The target is Immunity protein 68 from Bacillales.

Target sequence: MMYIERWWGEYIGGTDDTYTLIDYFVNREFESDIPTEINVKNILQDFQLNNTREIKDLRQTKDIYYIIEKEFFQDIGCVINLLMDITAIILECQKNGKVHLTDLAGGIMDKNAVISLKVEKEEMAFLSGVLEDFIHNPLSYDLAEFCPEDDMREIAKACKEIITELNI

Starting antibody Fv, numbered sequentially along each chain: VH: QVQLQESGAEVMKPGASVKISCKATGYSLLGHPMEWMKQRPGGGLEYIGEINLIFDSTYYNEKFKGKATFTADTSSNTAYMQLSSLTSEDSAVYYCARGLFDFEYWGQGTTLTVSS VL: DIELTQSPATLSVTPGDSVSLSCRASQSVEKYLHWYQQKSHEPPRLLIKYADELESGIPSRFSGSGSGTDFTLSINSVETEDFGMYFCGQSDDLPYTFGGGTKLEIK

This is the structural model for those sequences.
């Protein structure tokens, strides 16, 4: 049972963008007995967020996708969903060392589909800074076009709980 | 290790402007909002607002809109607060601070005295 | 704006006494209430974060409790180095606000 289960699946962890992120994780070979370590820096790079030191309007989603093969890619609908999901999974890995992809999405997964996220100070600062802005200004984000105001406040509250528990 | 170093004390005349600096070391200013507070002698703390460089955005407490202006220089990792149209009511100690909702790190304070 | 009311305004104690300082919020701030100590000519120092979490490097004689609107800072066996001002601050909603402070005097 995941530590993040109390948040995961309703809003955070429950969107089409979550599916895209999980597909990104699944698109690799897994070894038995060892979680696959994934550096958050590489996740951000693969989703076109590779310069975390530039000022960027992340309240809107522009050209955020990952490439499956030369001509195929999957778009992120709201980049804030991607960033919240990554941050929640970081917390899971902080608490339990690893996460089974089956626990993130359900369904049938390779038994060896187990990951751990490694995050460095720079990427953690980027995630925290964006999420703090979202917590203060949730209705300024493009996600608000799809969610009622009350739901946006609930998402912001969940987000605040998650980053408060992170050891940063 | 995180440290915040503010500029030195200022003595100013009414009507002038002053710019207080806060140099951050041990982390990048780009990744963490910088918070600003005011404390008058014998008084409590007042929150002025914050600057978030990821979004190039500022929040100002309504009481300080038009009084305070936040800027930053990422190349020197330094945040600034400008106070305009100074009056005796602006005489106070000003702090920069950082933290995830908890203000864990504080500058040493900048004393501003506004007198004729 | 969320008002924080601290009581008492001044507390005079003998070293070795145990004391409690109160902070009350005008509306719920959940657990986003923090305690700070301030000595003369120094910046505030974070003691307790998120109502009850002791900040690293702070002596264990300090503790915090409460949630919602009523919060307490407790000092078990006050030492001479503990005198000064104590402030609560909330970070539940903008603008962030602080209490008026409690002055702890050693008698």
């Amino acid at each position: 049972m995941m530590y993040i289960e109390r948040w995961w699946g309703e809003y955070i962890g429950g969107t089409d963008d979550t599916y895209t992120l999980i597909d990104y994780f699944v698109n690799r070979e897994f070894e038995s007995d060892i979680p696959t370590e994934i550096n958050v820096k590489n996740i951000l790079q693969d989703f076109q967020l590779n310069n975390t030191r530039e000022i960027k309007d992340l309240r809107q989603t522009k050209d955020i996708y990952y490439i499956i093969e030369k001509e195929f890619f999957q778009d992120i609908g709201c980049v804030i969903n991607l960033l919240m999901d990554i941050t929640a999974i970081i917390l899971e890995c902080q608490k339990n060392g690893k996460v089974h992809l089956t626990d993130l999405a359900g369904g049938i997964m390779d038994k060896n589909a187990v990951i751990s996220l490694k995050v460095e100070k720079e990427e953690m600062a980027f995630l925290s800074g964006v999420l703090e802005d979202f917590i203060h200004n949730p209705l300024s984000y493009d996600l608000a076009e799809f969610c009622p105001e009350d739901d946006m406040r609930e998402i912001a509250k969940a987000c605040k709980e998650i980053i408060t528990e992170l050891n940063i | 290790q995180v440290q915040l170093q503010e500029s030195g004390a200022e003595v100013m005349k009414p009507g002038a402007s002053v710019k207080i600096s806060c140099k951050a070391t041990g982390y990048s200013l780009l990744g963490h909002p910088m918070e600003w507070m005011k404390q008058r002698p014998g008084g409590g703390l007042e929150y002025i607002g914050e600057i978030n460089l990821i979004f190039d955005s500022t929040y100002y407490n309504e009481k300080f809109k038009g009084k305070a202006t936040f800027t930053a220089d990422t190349s020197s990792n330094t945040a600034y607060m400008q106070l305009s149209s100074l009056t005796s009511e602006d005489s106070a100690v000003y702090y920069c601070a950082r933290g995830l909702f908890d203000f864990e790190y504080w500058g040493q304070g900048t004393t501003l005295t506004v007198s004729s | 704006d969320i008002e924080l009311t601290q009581s008492p305004a001044t507390l005079s104690v003998t070293p070795g006494d145990s004391v409690s300082l109160s902070c009350r919020a005008s509306q719920s701030v959940e657990k986003y209430l923090h305690w700070y100590q301030q000595k003369s000519h120094e910046p505030p120092r974070l003691l307790i974060k998120y109502a009850d979490e002791l900040e690293s490097g702070i002596p264990s004689r300090f503790s915090g409790s409460g949630s919602g609107t009523d919060f307490t800072l407790s000092i078990n066996s006050v030492e001479t180095e503990d005198f000064g001002m104590y402030f609560c601050g909330q970070s539940d909603d903008l603008p962030y606000t602080f209490g008026g402070g409690t002055k702890l005097e050693i008698k």

All structures and binding effects here are computational predictions, not experimental measurements.

## Light-chain D92E

Light-chain D92, in CDR-L3, hydrogen bonds through its backbone to target K160. With D92E, predicted binding is about the same, and the starting design remains the running best. The longer glutamate keeps the backbone bond and adds a salt bridge to K160. The cost of ordering and desolvating two flexible side chains may cancel that gain.

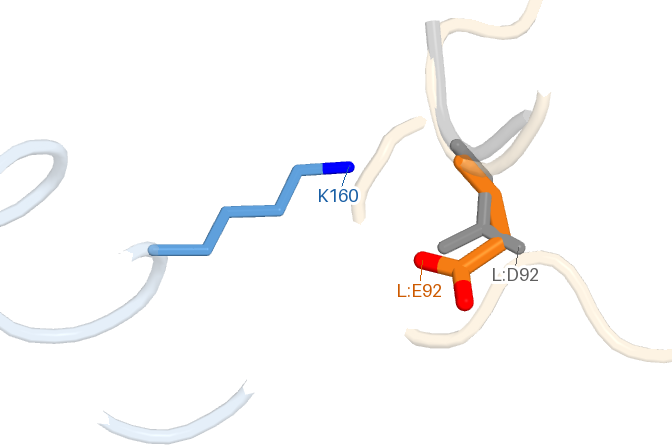
Light-chain D92E beside target K160, with the old side chain gray, the new one orange and the target blue. Dashes in these pictures mark polar contacts in a single prediction; the discussion ignores those that don't recur across predictions.

## Heavy-chain I54V

In CDR-H2, heavy-chain I54 rests against the helical target residues F126, G129 and V130. Shortening it to valine leaves predicted affinity essentially unchanged, so isoleucine stays. Valine only grazes these residues, along with target I55 and K56, suggesting that isoleucine's extra carbon contributes little here.

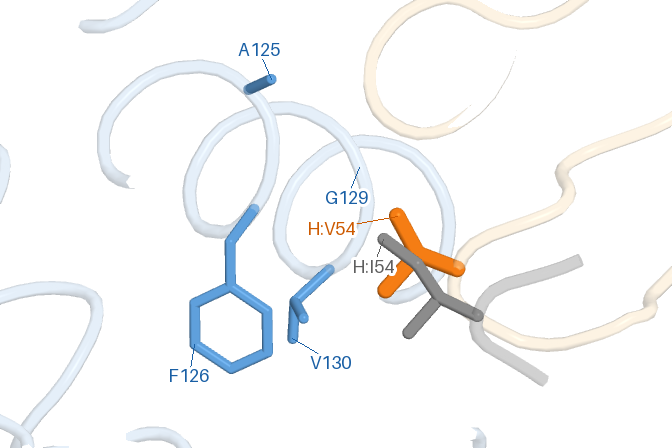
Heavy-chain I54V with target A125, F126, G129 and V130.

## Heavy-chain L30I

Heavy-chain L30, in CDR-H1, makes only glancing contact with target T52. Predicted binding is stronger with L30I, which becomes the running best. The isoleucine merely brushes target A125, but contacts appear elsewhere: heavy-chain L100 meets target N167, and light-chain Y50 and E53 meet target I168. Branching closer to the backbone may help indirectly, by adjusting how the antibody sits.

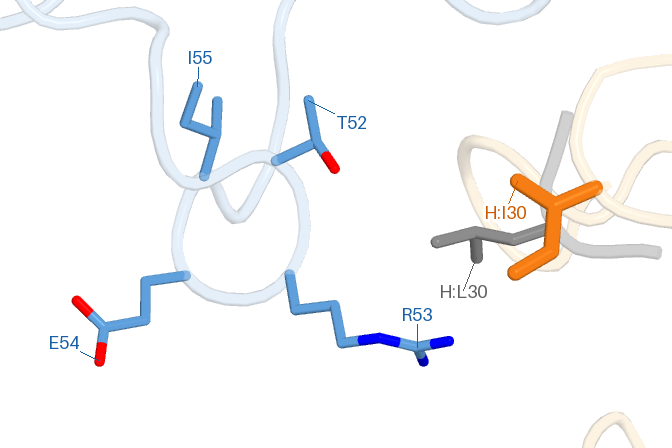
Heavy-chain L30I with target T52, R53, E54 and I55.

## Heavy-chain S28D + H32F

Both mutations lie in CDR-H1, where heavy-chain S28 has no persistent target contact and H32 just reaches target A125. Predicted affinity increases, and both are carried forward.

D28 forms a salt bridge with target R53, while F32 packs against target A125 and I168. Heavy-chain N52 gains a hydrogen bond to target E132. In exchange, heavy-chain E35 and E50 sit near that like-charged glutamate, and some contacts lapse, including the hydrogen bond from E50 to target H136. Charge pairing and nonpolar packing are both plausible benefits, but this mutant cannot separate them.

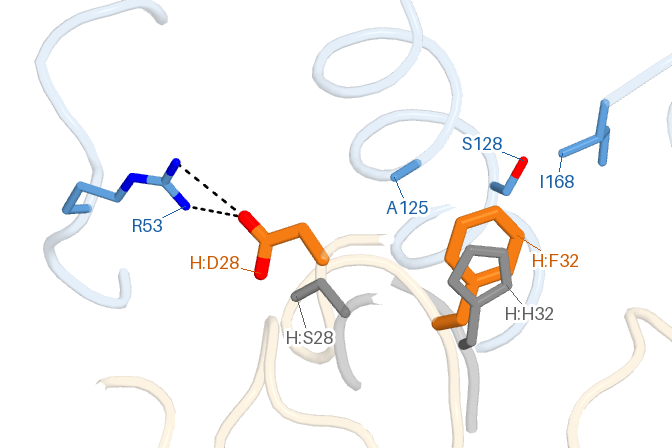
Heavy-chain S28D + H32F with target R53, A125, S128 and I168.

## Heavy-chain F101Y

The ring of heavy-chain F101, in CDR-H3, lies among target E132, I135, K160, I163 and T164. Adding a hydroxyl with F101Y makes predicted binding weaker, so phenylalanine is retained. Tyrosine keeps the polar neighbours but loses both isoleucines, and light-chain Y96 no longer packs against target H136. The hydroxyl probably suits the nonpolar part of this site poorly.

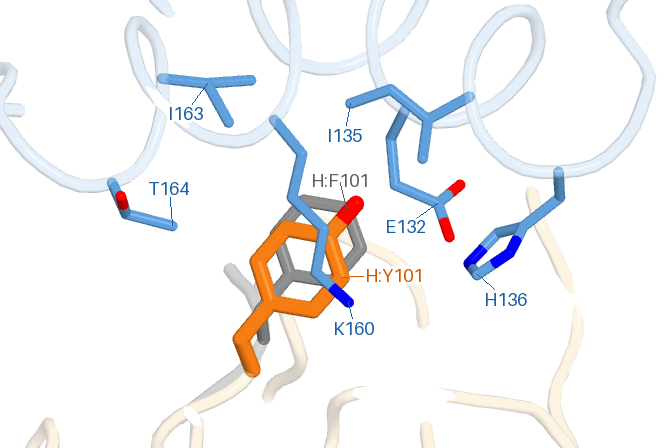
Heavy-chain F101Y with target E132, I135, H136, K160, I163 and T164.

## Heavy-chain G26R + G31N

This mutant replaces two CDR-H1 glycines: heavy-chain G26, which has no lasting target contact, and G31, which skims target A125, S128 and G129. Predicted affinity decreases sharply, and neither mutation is kept.

R26 finds no steady partner, while N31 presses on target A125. Heavy-chain F32 loses target I168, heavy-chain P33 loses target E132, and heavy-chain N52 loses its hydrogen bond to the target G129 backbone. Heavy-chain D28 also comes near the like-charged target E122. The loop may depend on glycine's small size or backbone freedom at either position.

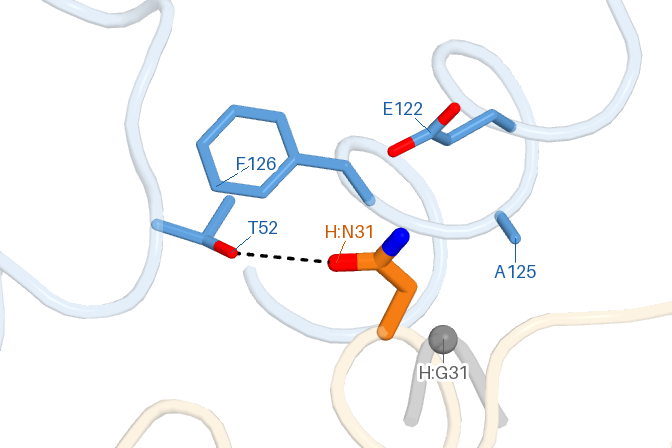
Heavy-chain G31N with target T52, E122, A125 and F126.

## Light-chain Y32E

Light-chain Y32, in CDR-L1, lies against target K160 and T164. With Y32E, predicted binding is much weaker, and the running best stands. Glutamate still contacts K160 and even forms a salt bridge with it, but loses T164. An ion pair apparently cannot replace the broad packing surface of the ring.

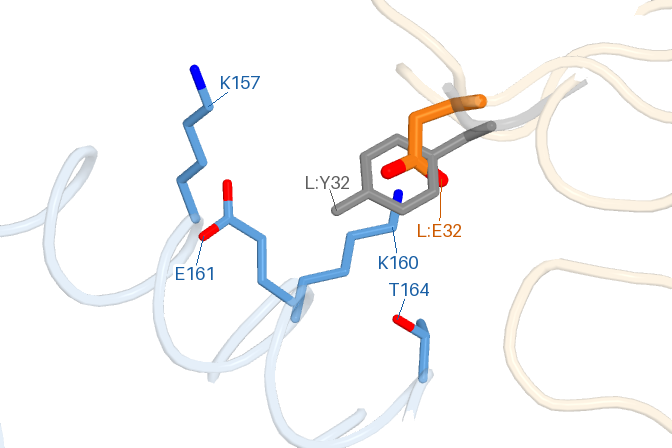
Light-chain Y32E with target K157, K160, E161 and T164.

## Heavy-chain I54L + light-chain Y96R

Heavy-chain I54 contacts target F126 and G129, while light-chain Y96, in CDR-L3, both packs against and hydrogen bonds to target H136. Changing them to leucine and arginine brings a large decrease in predicted affinity, and the pair is dropped. The mutant cannot be placed reliably on the target, so no contacts are available to explain the result. Either mutation, or both, could be responsible.

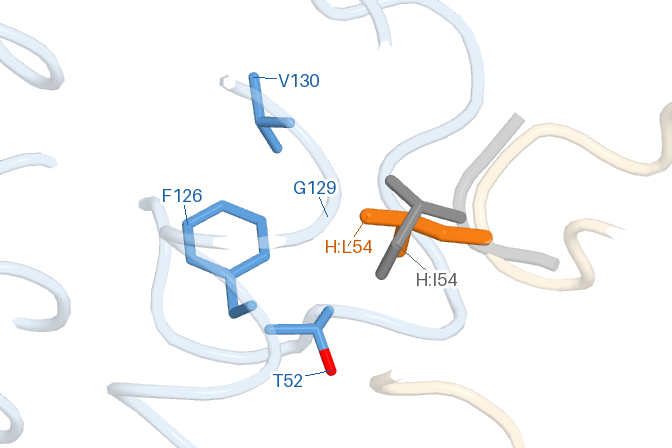
Heavy-chain I54L with target T52, F126, G129 and V130.

## Heavy-chain L100G

In CDR-H3, heavy-chain L100 fits against target S128, E132 and I163. Removing its side chain with L100G makes predicted binding far weaker, so leucine stays. Glycine scarcely reaches E132, and heavy-chain N52 loses its hydrogen bond to that residue. The mutation likely leaves a gap in the interface.

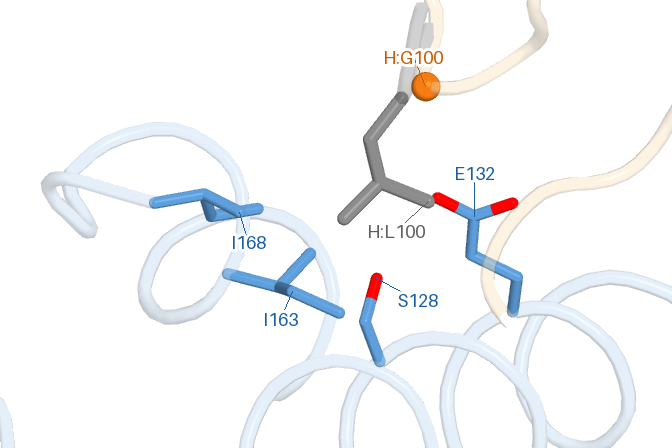
Heavy-chain L100G with target S128, E132, I163 and I168.

## Heavy-chain F32Q + L100F

In the running best, heavy-chain F32 touches target A125 and I168, and heavy-chain L100 touches target S128, E132 and I163. Predicted affinity decreases greatly with F32Q + L100F, and the mutant is set aside.

Q32 retains A125 but loses I168, while F100 retains S128 and E132 but loses I163. The bond from heavy-chain N52 to target E132 also disappears. Glutamine may be too polar for its site, or phenylalanine too bulky, but neither effect is isolated.

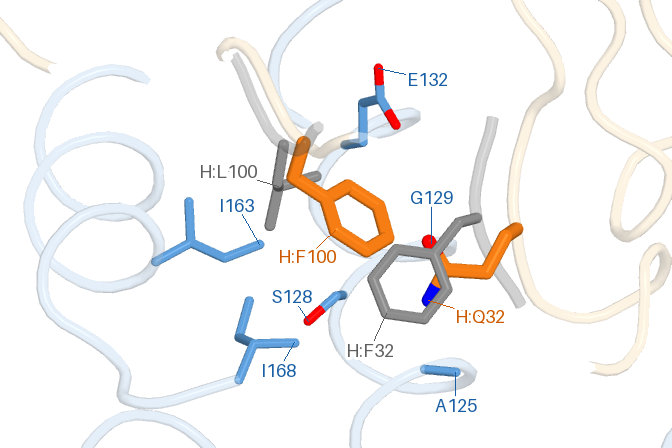
Heavy-chain F32Q + L100F with target A125, S128, G129, E132, I163 and I168.

## Heavy-chain G31A

Heavy-chain G31, lightly touching the target helix at A125, S128 and G129, now changes alone to alanine. Predicted binding is weaker, and glycine is kept. Alanine only brushes A125, and heavy-chain I54 loses target F126. Even a methyl group seems to disturb the fit, which is consistent with G31N contributing to the earlier double mutant's decline.

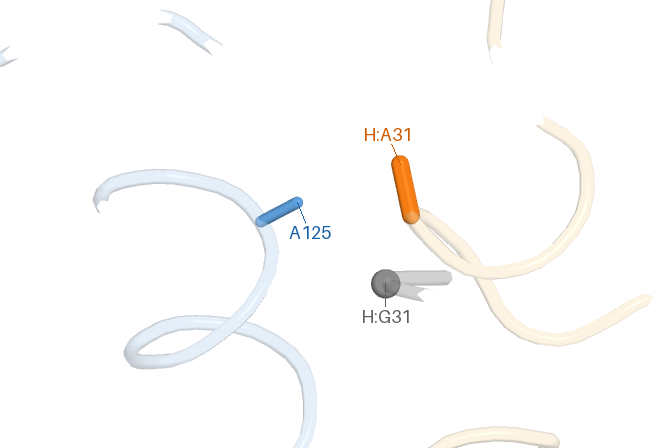
Heavy-chain G31A with target A125.

## Heavy-chain F55L

Heavy-chain F55, in CDR-H2, spans target loop residues L58 and R59 and helix residues V130 and D133. F55L increases predicted affinity and joins the running best. Leucine keeps only V130 and D133, and heavy-chain I54 loses target G129. However, heavy-chain S57 now hydrogen bonds to target D133, and heavy-chain F101 reaches target H136. A smaller hydrophobic side chain may let other residues settle against the helix.

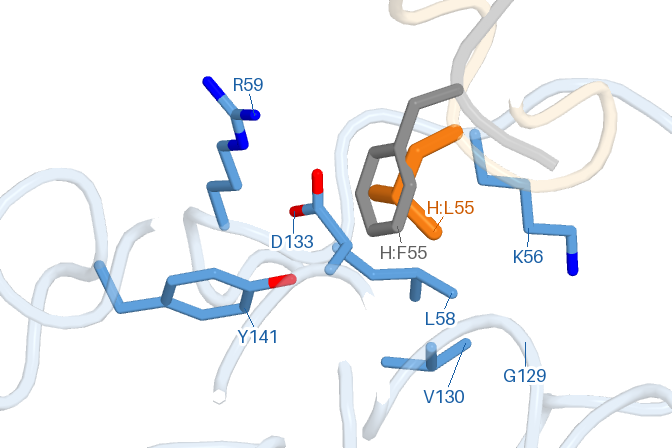
Heavy-chain F55L with nearby target residues, including L58, R59, V130 and D133.

## Light-chain L94G

Light-chain L94, in CDR-L3, leans on target H136. Predicted binding becomes much weaker with L94G, which is discarded. Glycine makes no stable target contact, heavy-chain F101 also loses H136, and heavy-chain N52 and L100 lose their contacts with target E132. The leucine probably braces this whole region of the interface.

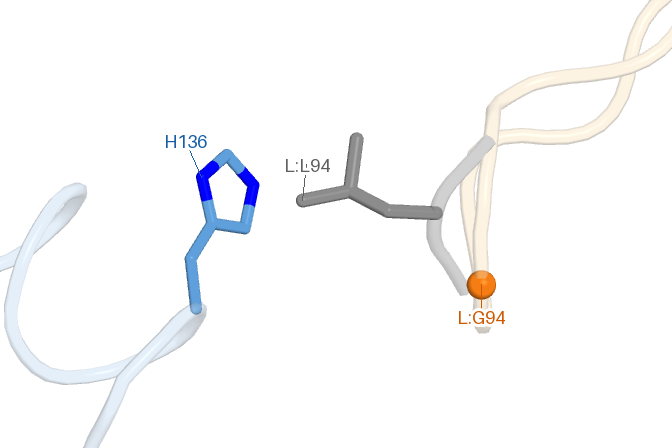
Light-chain L94G with target H136.

## Heavy-chain D102I

Heavy-chain D102, in CDR-H3, has no consistent contact with the target. With D102I, predicted affinity increases, giving a new running best. Isoleucine makes no steady contact either. Elsewhere, heavy-chain I54 gains target A125 and G129, while heavy-chain L100 loses target I163. These contacts do not clearly explain the gain, though a change in loop shape or less negative charge near an acidic target might.

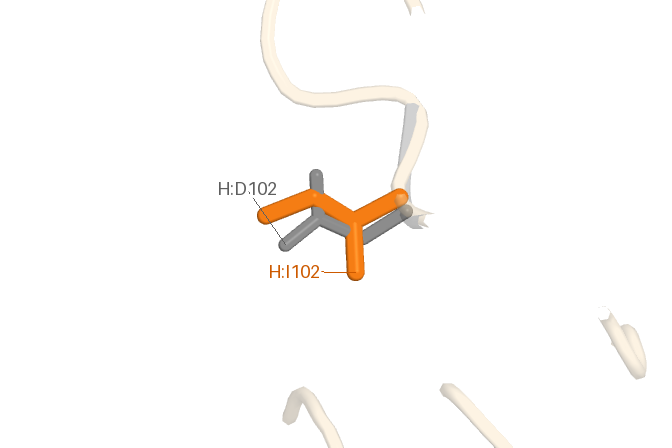
Heavy-chain D102I, with no target residue close enough to be drawn.

## What the predictions favor

The best design overall carries heavy-chain S28D + L30I + H32F + F55L + D102I with the original light chain. Its modelled interface is confident, and its predicted binding is far stronger than that of the starting design.

Final sequence: VH: QVQLQESGAEVMKPGASVKISCKATGYDLIGFPMEWMKQRPGGGLEYIGEINLILDSTYYNEKFKGKATFTADTSSNTAYMQLSSLTSEDSAVYYCARGLFIFEYWGQGTTLTVSS VL: DIELTQSPATLSVTPGDSVSLSCRASQSVEKYLHWYQQKSHEPPRLLIKYADELESGIPSRFSGSGSGTDFTLSINSVETEDFGMYFCGQSDDLPYTFGGGTKLEIK

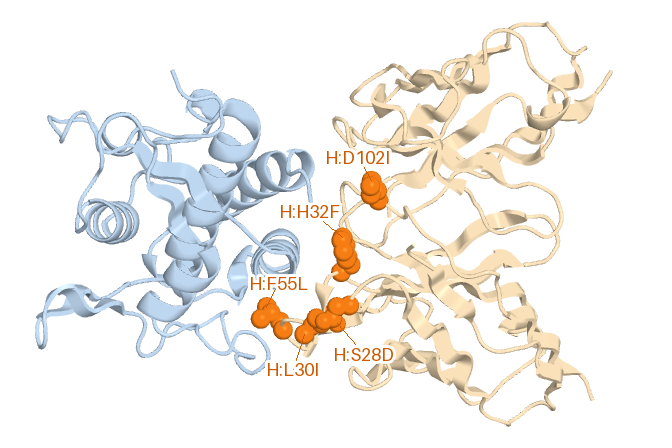
The final complex, with the target pale blue, the binder pale orange and side chains that differ from the start as orange spheres.

The predictions favor well-fitted hydrophobic and aromatic side chains against the target helices: heavy-chain L100 at target E132, heavy-chain F101 at target I135 and I163, light-chain L94 at target H136, and light-chain Y32 at target K160. Light-chain Y96 also engages H136, although it is never changed alone.

In the heavy chain, they favor isoleucine at 30 and, as a pair, aspartate at 28 facing target R53 with phenylalanine at 32 facing target I168. Position 54 accepts isoleucine or valine, 55 prefers leucine to phenylalanine, and 102 prefers isoleucine to aspartate.

They disfavor adding a side chain at heavy-chain G31, adding a hydroxyl to heavy-chain F101, stripping heavy-chain L100 or light-chain L94 to glycine, and trading the ring of light-chain Y32 for a salt bridge to target K160.